The starting design is a 118-residue nanobody set against a bacterial NADPH-dependent F420 reductase, of which the sequence here may be a single domain.

Target sequence: MQSWLPEARVVKTLNQVGAEIMADTSGFPVPPVQFMASNDDKAKQVVAALLTDLGFDPLDAGDLTKARLLEPFALTWINQALMQGKGRDWAFGAMSRAGQ

Starting design: QVQLQESGGGLVQAGGSLRLSCAASGTLDNILILGWYRQAPGKERELVAGITSLGRTLYADSVKSRFTISRDNAKNTVYLQMNSLKPEDTAVYYCAAINRYTYLVAYWGQGTQVTVSS

Folding the sequences together gives this model.
């Protein structure tokens, strides 16, 4: 899969949810968050549109150096789901304060 | 494709130590974690230790401070040092590769038996 991407259009996204939520995002009060990191802003726009269509909240984390920040975030989900008993049927959401 | 080959299991007395190895071959680009699950008789497989390519580790509470996972990126090999073994650690230990996009195990090793006698 990854070998089919053009070199100039690499977008790294670290999933913050398990495969069950990737398949079905319905039932969440807010869309689950998905961070993206890439040096290619046009590719991030394409990935953001795809994530939005799948029911996620795409968040632009910046360039590829930010992938090191997303790794421990992914490990936090895995710890809660697999080791702390929360299971796989949950996701992080980004909630902004209302008042617009 | 990724292939995982475990070694190092066996029979040991309580309080003893074993070191498991898992050699990974193939492309690891989509793998977040190389790690170890275990399955005791009558129980589900549980993740006991994992490590990323950058060296970040996770441990189940039941094995913390007794087990240490490490990774040799040049050899694509992970190790599980198991100290102060207890009869409760008796299980088949599986090397596993967790996909970075699904958080499912994409590849399993064939497993190695660890038996801790009291």
């Amino acid at each position: 899969m990854q070998s089919w991407l053009p070199e100039a259009r690499v977008v790294k996204t670290l999933n913050q949810v398990g495969a069950e939520i990737m398949a079905d995002t319905s039932g969440f009060p807010v869309p689950p968050v998905q961070f993206m990191a890439s040096n290619d802003d046009k590719a991030k726009q394409v990935v953001a549109a795809l994530l939005t269509d799948l029911g996620f909240d795409p968040l632009d984390a910046g360039d590829l150096t930010k992938a090191r920040l997303l790794e421990p975030f992914a490990l936090t989900w895995i710890n809660q789901a697999l080791m702390q008993g929360k299971g796989r049927d949950w996701a992080f959401g980004a909630m902004s304060r209302a008042g617009q | 494709q990724v292939q995982l080959q475990e070694s190092g299991g066996g029979l040991v007395q309580a309080g003893g130590s074993l070191r498991l190895s898992c050699a990974a071959s193939g492309t690891l680009d989509n793998i977040l974690i190389l790690g170890w699950y275990r399955q005791a008789p009558g129980k589900e497989r549980e993740l006991v230790a994992g490590i990323t390519s950058l060296g970040r580790t996770l441990y189940a509470d039941s094995v913390k401070s007794r087990f240490t996972i490490s990774r040799d990126n040049a050899k694509n090999t992970v190790y599980l040092q198991m100290n102060s073994l207890k009869p409760e650690d008796t299980a088949v230990y599986y090397c596993a590769a967790i996909n970075r996009y699904t958080y499912l195990v994409a590849y399993w090793g064939q497993g190695t038996q660890v038996t801790v006698s009291s």

Residues are numbered sequentially along each chain, not by an antibody scheme. All structures and changes in binding here are computed predictions, and none has been measured.

The binder's L32 and I33 in CDR1, T52 and L58 in CDR2 and framework L47 cover a helical, hydrophobic patch formed by target L75, I78 and M83. Beside it, target E71 meets binder T52, L54 and R56. CDR3 lies along the target stretch from N15 to A19, with binder Y103 reaching toward target W77 and I78. Each design is compared with the parent sequence, the best one so far.

The first design changes L to K at position 32 and Y to W at position 103, and predicted affinity falls sharply. No reliable pose emerges. Lysine brings a charge where leucine lay against target L75, and tryptophan lacks the hydroxyl that bonded to the backbone of target N15 and Q16, so either could be responsible.

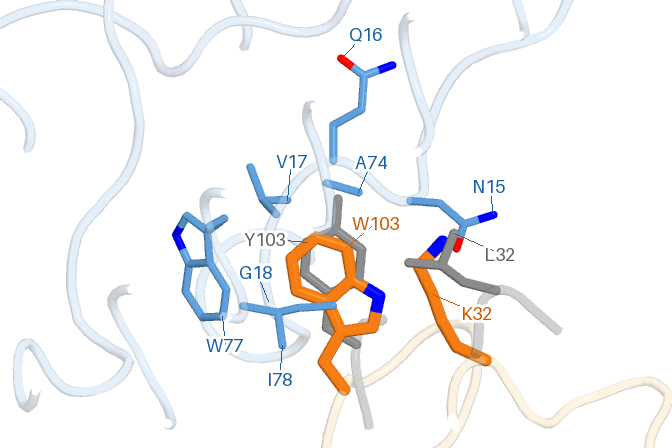
Y to W at 103 and L to K at 32 near target N15, W77 and I78, with old side chains gray, new ones orange and target residues blue. Throughout, dashed lines are the polar contacts of just the one model drawn; the description keeps to bonds found in a majority of the models.

With L to I at position 58 and R to E at position 100, predicted affinity again falls steeply. Binder L58 rested on target L75 and M83, while R100 only grazed target L14 and N15. The variant cannot be placed with confidence, so its contacts offer no explanation.

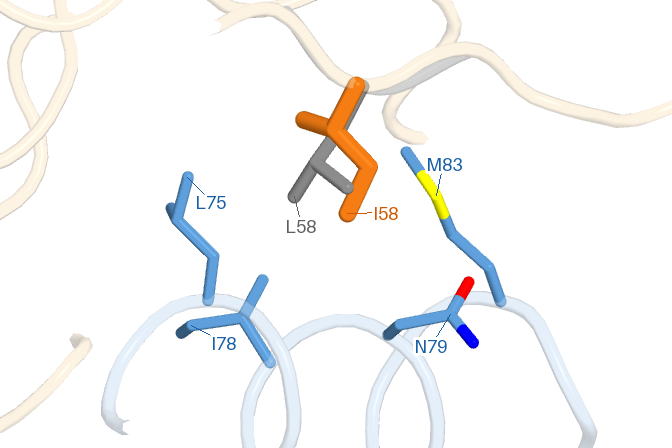
L to I at 58, beside target L75, I78, N79 and M83.

Changing R to D at position 56 and Y to H at position 103 brings a large rise in predicted affinity, and this becomes the parent sequence. The smaller histidine keeps contact with target W77 and I78 and hydrogen-bonds to the backbone of N15 and V17. Position 56 gives up its salt bridge to target E71, which binder R100 takes over. Histidine may fit this partly polar pocket better, though the two mutations cannot be credited separately.

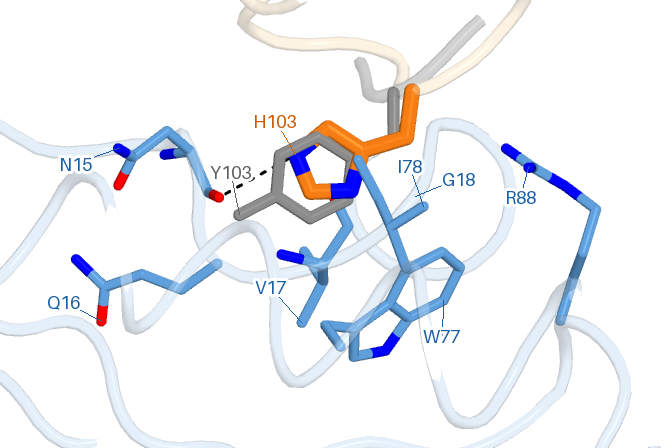
Y to H at 103, among target N15, V17, W77 and I78.

Next come L to F at position 54 and H to F at position 103, and predicted affinity falls. Binder F54 adds contact with target R68. F103 still occupies the pocket, but its ring cannot hydrogen-bond to the target backbone, a loss that plausibly outweighs the added packing.

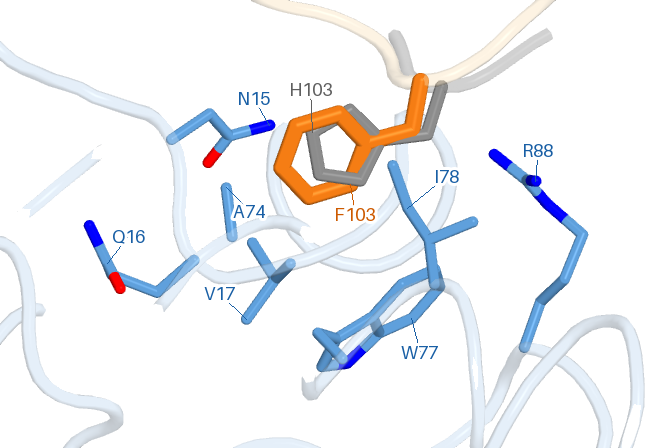
H to F at 103, among target N15, V17, A74 and W77.

A design combining Y to L at position 59, I to P at position 98 and T to D at position 102 sends predicted affinity far down. It has no dependable pose. Binder Y59 and I98 were marginal to the interface, but proline could distort CDR3, and aspartate puts a charge where threonine lay against target A19.

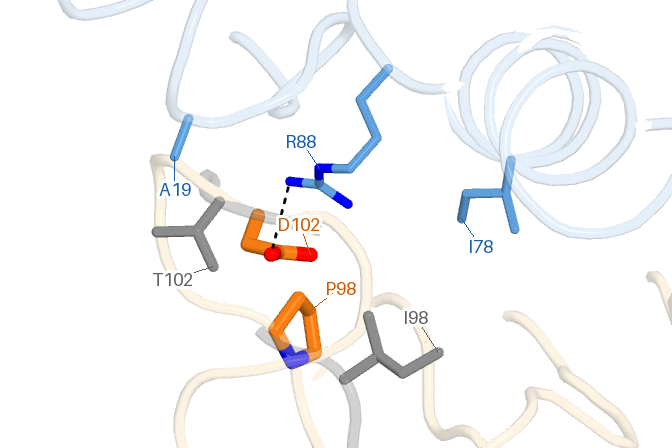
T to D at 102 and I to P at 98, near target A19, I78 and R88.

When L to D at position 54 accompanies L to I at position 58 and R to E at position 100, predicted affinity rises, and all three are kept. Binder E100 forms a salt bridge with target K12 and a hydrogen bond to N15, which may outweigh having both new acids near target E71. Binder I58 sits on target L75 and M83. Notice that the mutations at 58 and 100 did badly in the starting design: their effect depends on the surrounding sequence.

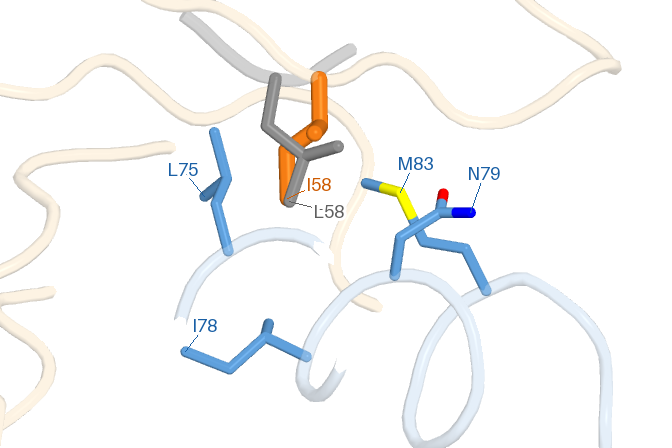
L to I at 58, with target L75, I78, N79 and M83.

After I to V at position 33 and G to L at position 55, predicted affinity rises again, giving a new parent sequence. The shorter valine draws back from target L75 and I78, and binder L55 makes no lasting contact. Elsewhere, binder I58 reaches target N79 and Y101 gains a hydrogen bond to target K12, so the benefit may be an indirect one of seating.

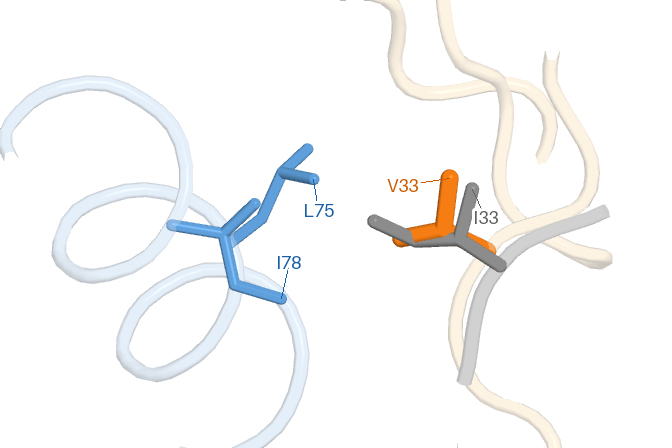
I to V at 33, facing target L75 and I78.

Reverting V to I at position 33 while changing E to Y at position 100 makes predicted affinity fall. Isoleucine regains its packing on target L75 and I78, and tyrosine still bonds to target N15. However, target K12 loses both its salt bridge and its bond to binder Y101, a likely cost.

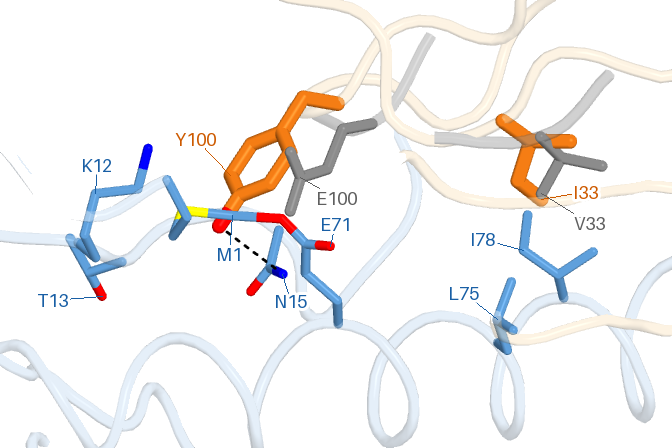
E to Y at 100 and V to I at 33, with target K12, N15, L75 and I78.

The pair D to L at position 54 and H to Y at position 103 produces a large fall in predicted affinity. Leucine lies against target R68 and E71, and tyrosine keeps a bond to the backbone of target N15. Yet binder E100 loses its bond to N15 and L47 leaves target L82, suggesting that the larger ring shifts the binder.

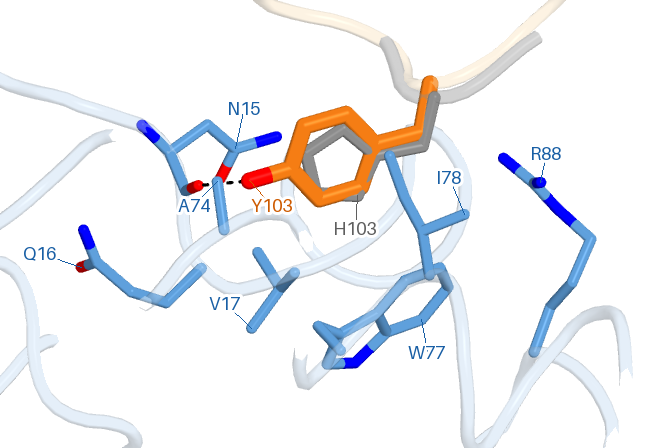
H to Y at 103, among target N15, A74, W77 and I78.

With D to A at position 54 and Y to E at position 59, predicted affinity is essentially unchanged, and the parent sequence stays. Alanine removes a negative charge near target E71 without making a contact of its own, and position 59 still only brushes target M83. The aspartate at 54 therefore seems dispensable.

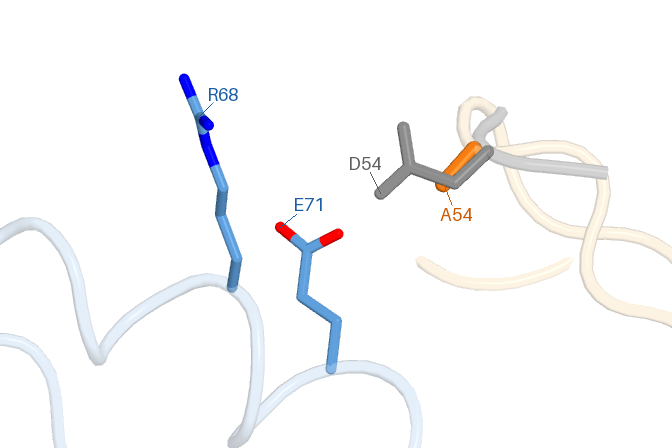
D to A at 54, near target R68 and E71.

Mutating D to E at position 54 and T to V at position 102 lowers predicted affinity. The longer acid reaches target R68, and valine preserves threonine's contacts with target A19 and R88. The threonine hydroxyl may matter, but the contacts do not explain the fall.

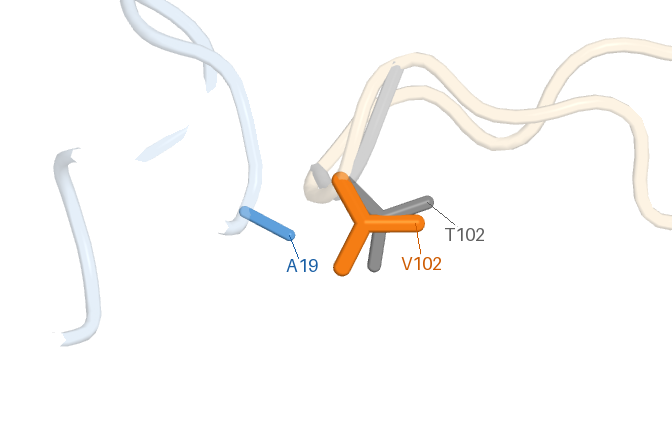
T to V at 102, against target A19.

Another design carries T to V at position 52, I to L at position 58 and T to A at position 102, and predicted affinity falls a long way. Positions 52 and 58 keep the same partners. Alanine retains the backbone hydrogen bonds but no longer packs against target A19, the one visible loss and a possible cause.

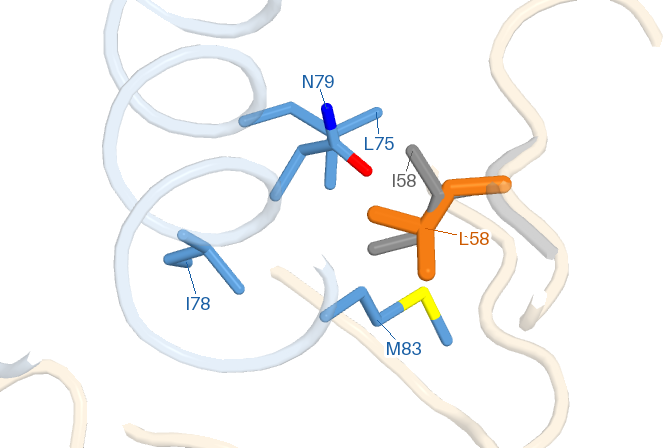
I to L at 58, beside target L75, N79 and M83.

For I to H at position 58 with H to N at position 103, the fall in predicted affinity is steep. No trustworthy pose is available. Both mutations put more polar side chains at sites with hydrophobic partners, target L75 and M83 for one and W77 and I78 for the other, which may be the problem.

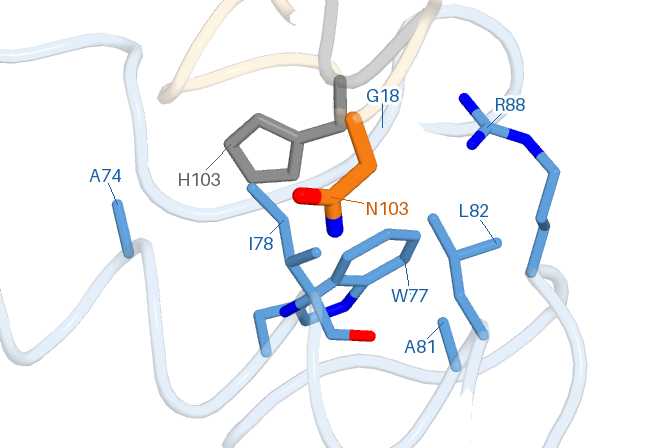
H to N at 103, laid onto the earlier design's pose, near target G18, W77 and I78.

Pairing L to M at position 32 with H to N at position 103 also cuts predicted affinity sharply. Asparagine bonds to the backbone of target V17 but loses histidine's packing along Q16 to G18, and binder E100 parts from target N15. Methionine's added contact with target L14 and new CDR2 hydrogen bonds to target E71 apparently do not compensate.

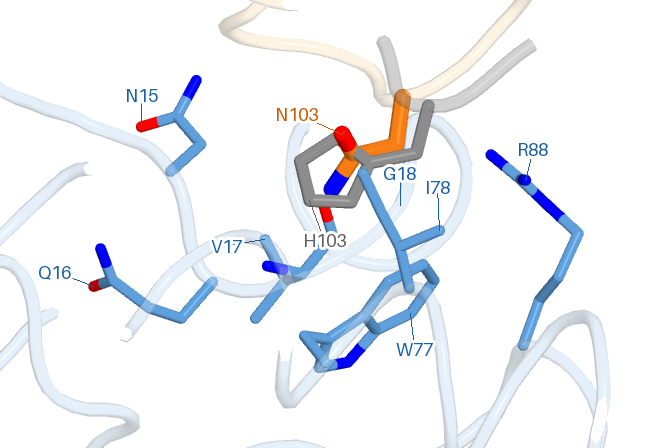
H to N at 103, with target N15 to G18, W77 and I78.

Changing Y to F at position 101 and L to M at position 104 leads to a fall in predicted affinity. Phenylalanine stays against target L14 and N15 but has no hydroxyl to bond with K12. Methionine contacts target A19 instead of R88. The missing hydrogen bond is a reasonable suspect, though it is not isolated.

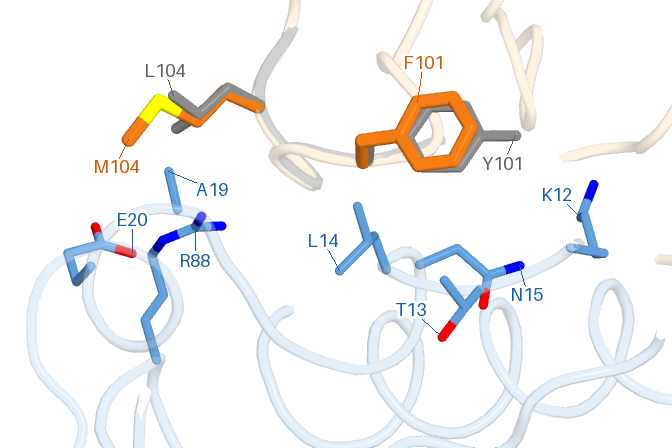
Y to F at 101 and L to M at 104, near target K12, L14, A19 and R88.

With N to I at position 30 and H to W at position 103, predicted affinity falls heavily. Position 30 has no stable contact before or after. Tryptophan still bonds to the backbone of target N15, but loses packing with Q16, V17, G18 and W77, while binder L32 comes away from the target. The double ring is probably too large to settle here.

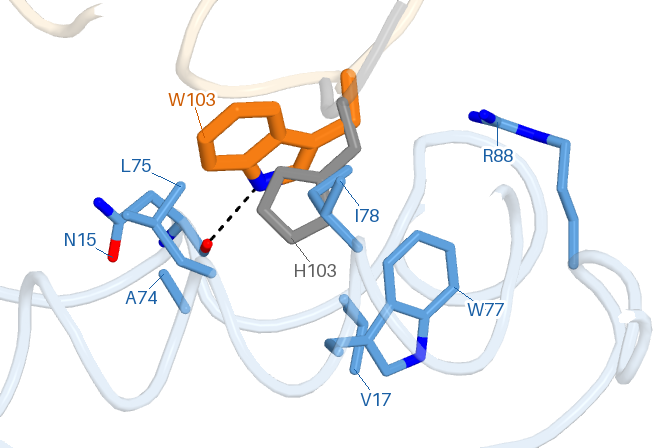
H to W at 103, among target N15, A74, W77 and I78.

The mutations T to F at position 52 and T to L at position 57 bring predicted affinity down. Phenylalanine lies on target E71 and P72 instead of L75, and position 57 loses its light touch on L75. Uncovering that hydrophobic side chain may be the cost.

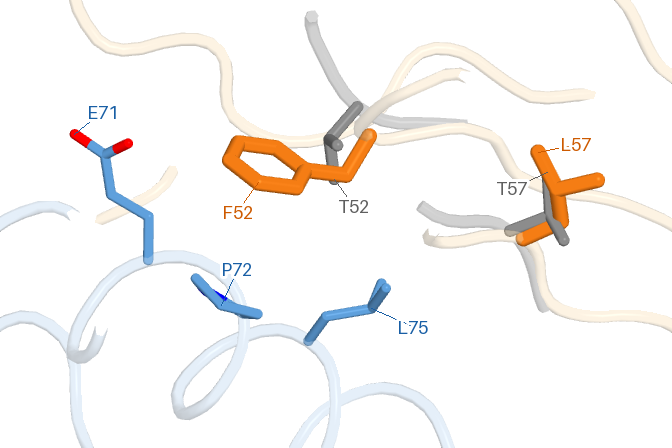
T to F at 52 and T to L at 57, near target E71, P72 and L75.

Taken together, D to Y at position 56, H to Y at position 103 and L to W at position 104 make predicted affinity fall sharply. Binder Y56 gains packing against target E71 and P72, and W104 against target A19 and E20. But position 103 loses target G18, and binder E100 again loses its bond to target N15. Extra contact at the edges seems a poor trade for fit at the centre.

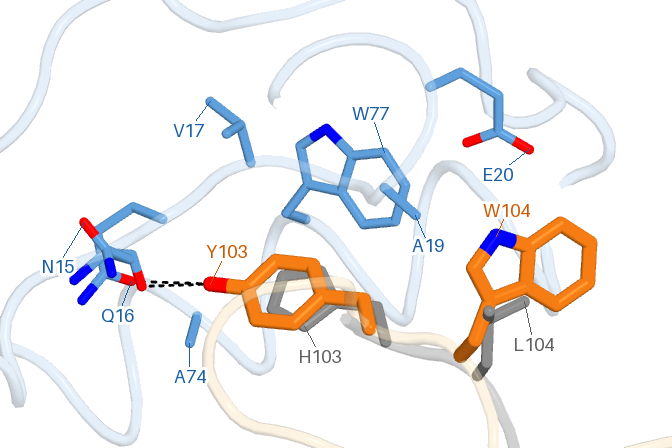
H to Y at 103 and L to W at 104, with target N15, A19, E20 and W77.

Changing I to M at position 58 and T to F at position 102 gives a large fall in predicted affinity. Methionine adds target I78 to its partners, phenylalanine keeps the contacts with target A19 and R88, and binder L32 loses target E71. These modest differences do not account for so large a fall.

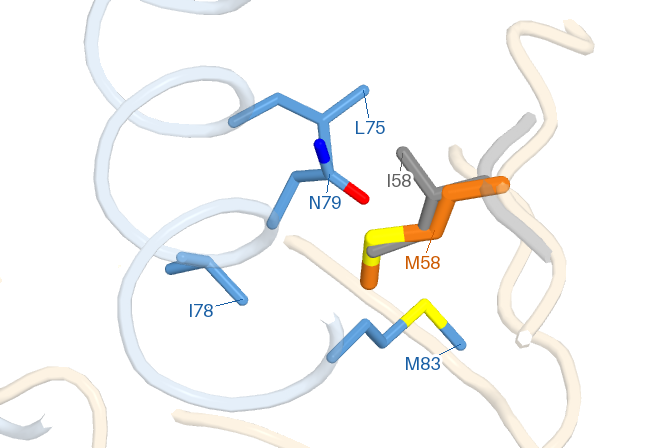
I to M at 58, beside target L75, I78, N79 and M83.

The best design overall is the parent sequence that took in V33 and L55, and it also carries D54, D56, I58, E100 and H103. Its predicted affinity is far above that of the starting design, and its interface is modelled with confidence.

Final design: QVQLQESGGGLVQAGGSLRLSCAASGTLDNILVLGWYRQAPGKERELVAGITSDLDTIYADSVKSRFTISRDNAKNTVYLQMNSLKPEDTAVYYCAAINEYTHLVAYWGQGTQVTVSS

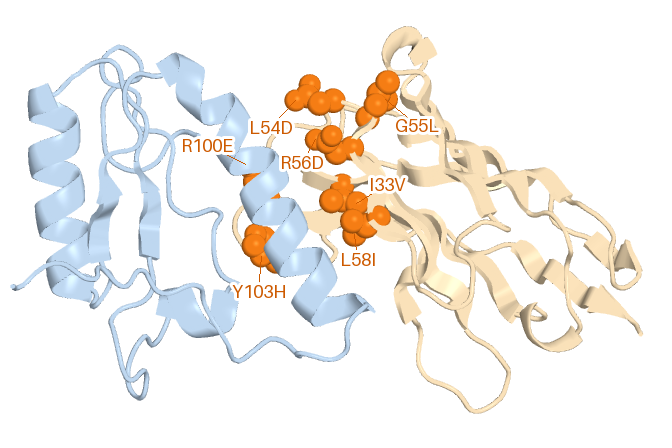
The whole final complex, with the target pale blue, the binder pale orange and side chains that differ from the start as orange spheres.

Against this target, the predictions favor a closely fitted CDR3. Binder position 103 prefers histidine, a compact ring that can both bond to the backbone of target N15 and pack between Q16 to G18, W77 and I78. Every design replacing it with F, Y, W or N fares worse, though always alongside other mutations. Glutamate at 100 and tyrosine at 101 are favored for engaging target K12 and N15, the glutamate only in a suitable surrounding sequence. Threonine is preferred at 102, where the backbone bonds to target A19 and R88.

On the helical patch, the predictions favor moderate side chains: binder T52 and I58 over target L75, L47 against target L82 and M83, L32 by target A74, and a small valine at 33. Positions 54 and 59 appear to tolerate some change. The changes to avoid are those that strip target K12 of its polar partners, put polar groups on the hydrophobic patch, or add bulky aromatics that gain outlying contacts while disturbing CDR3.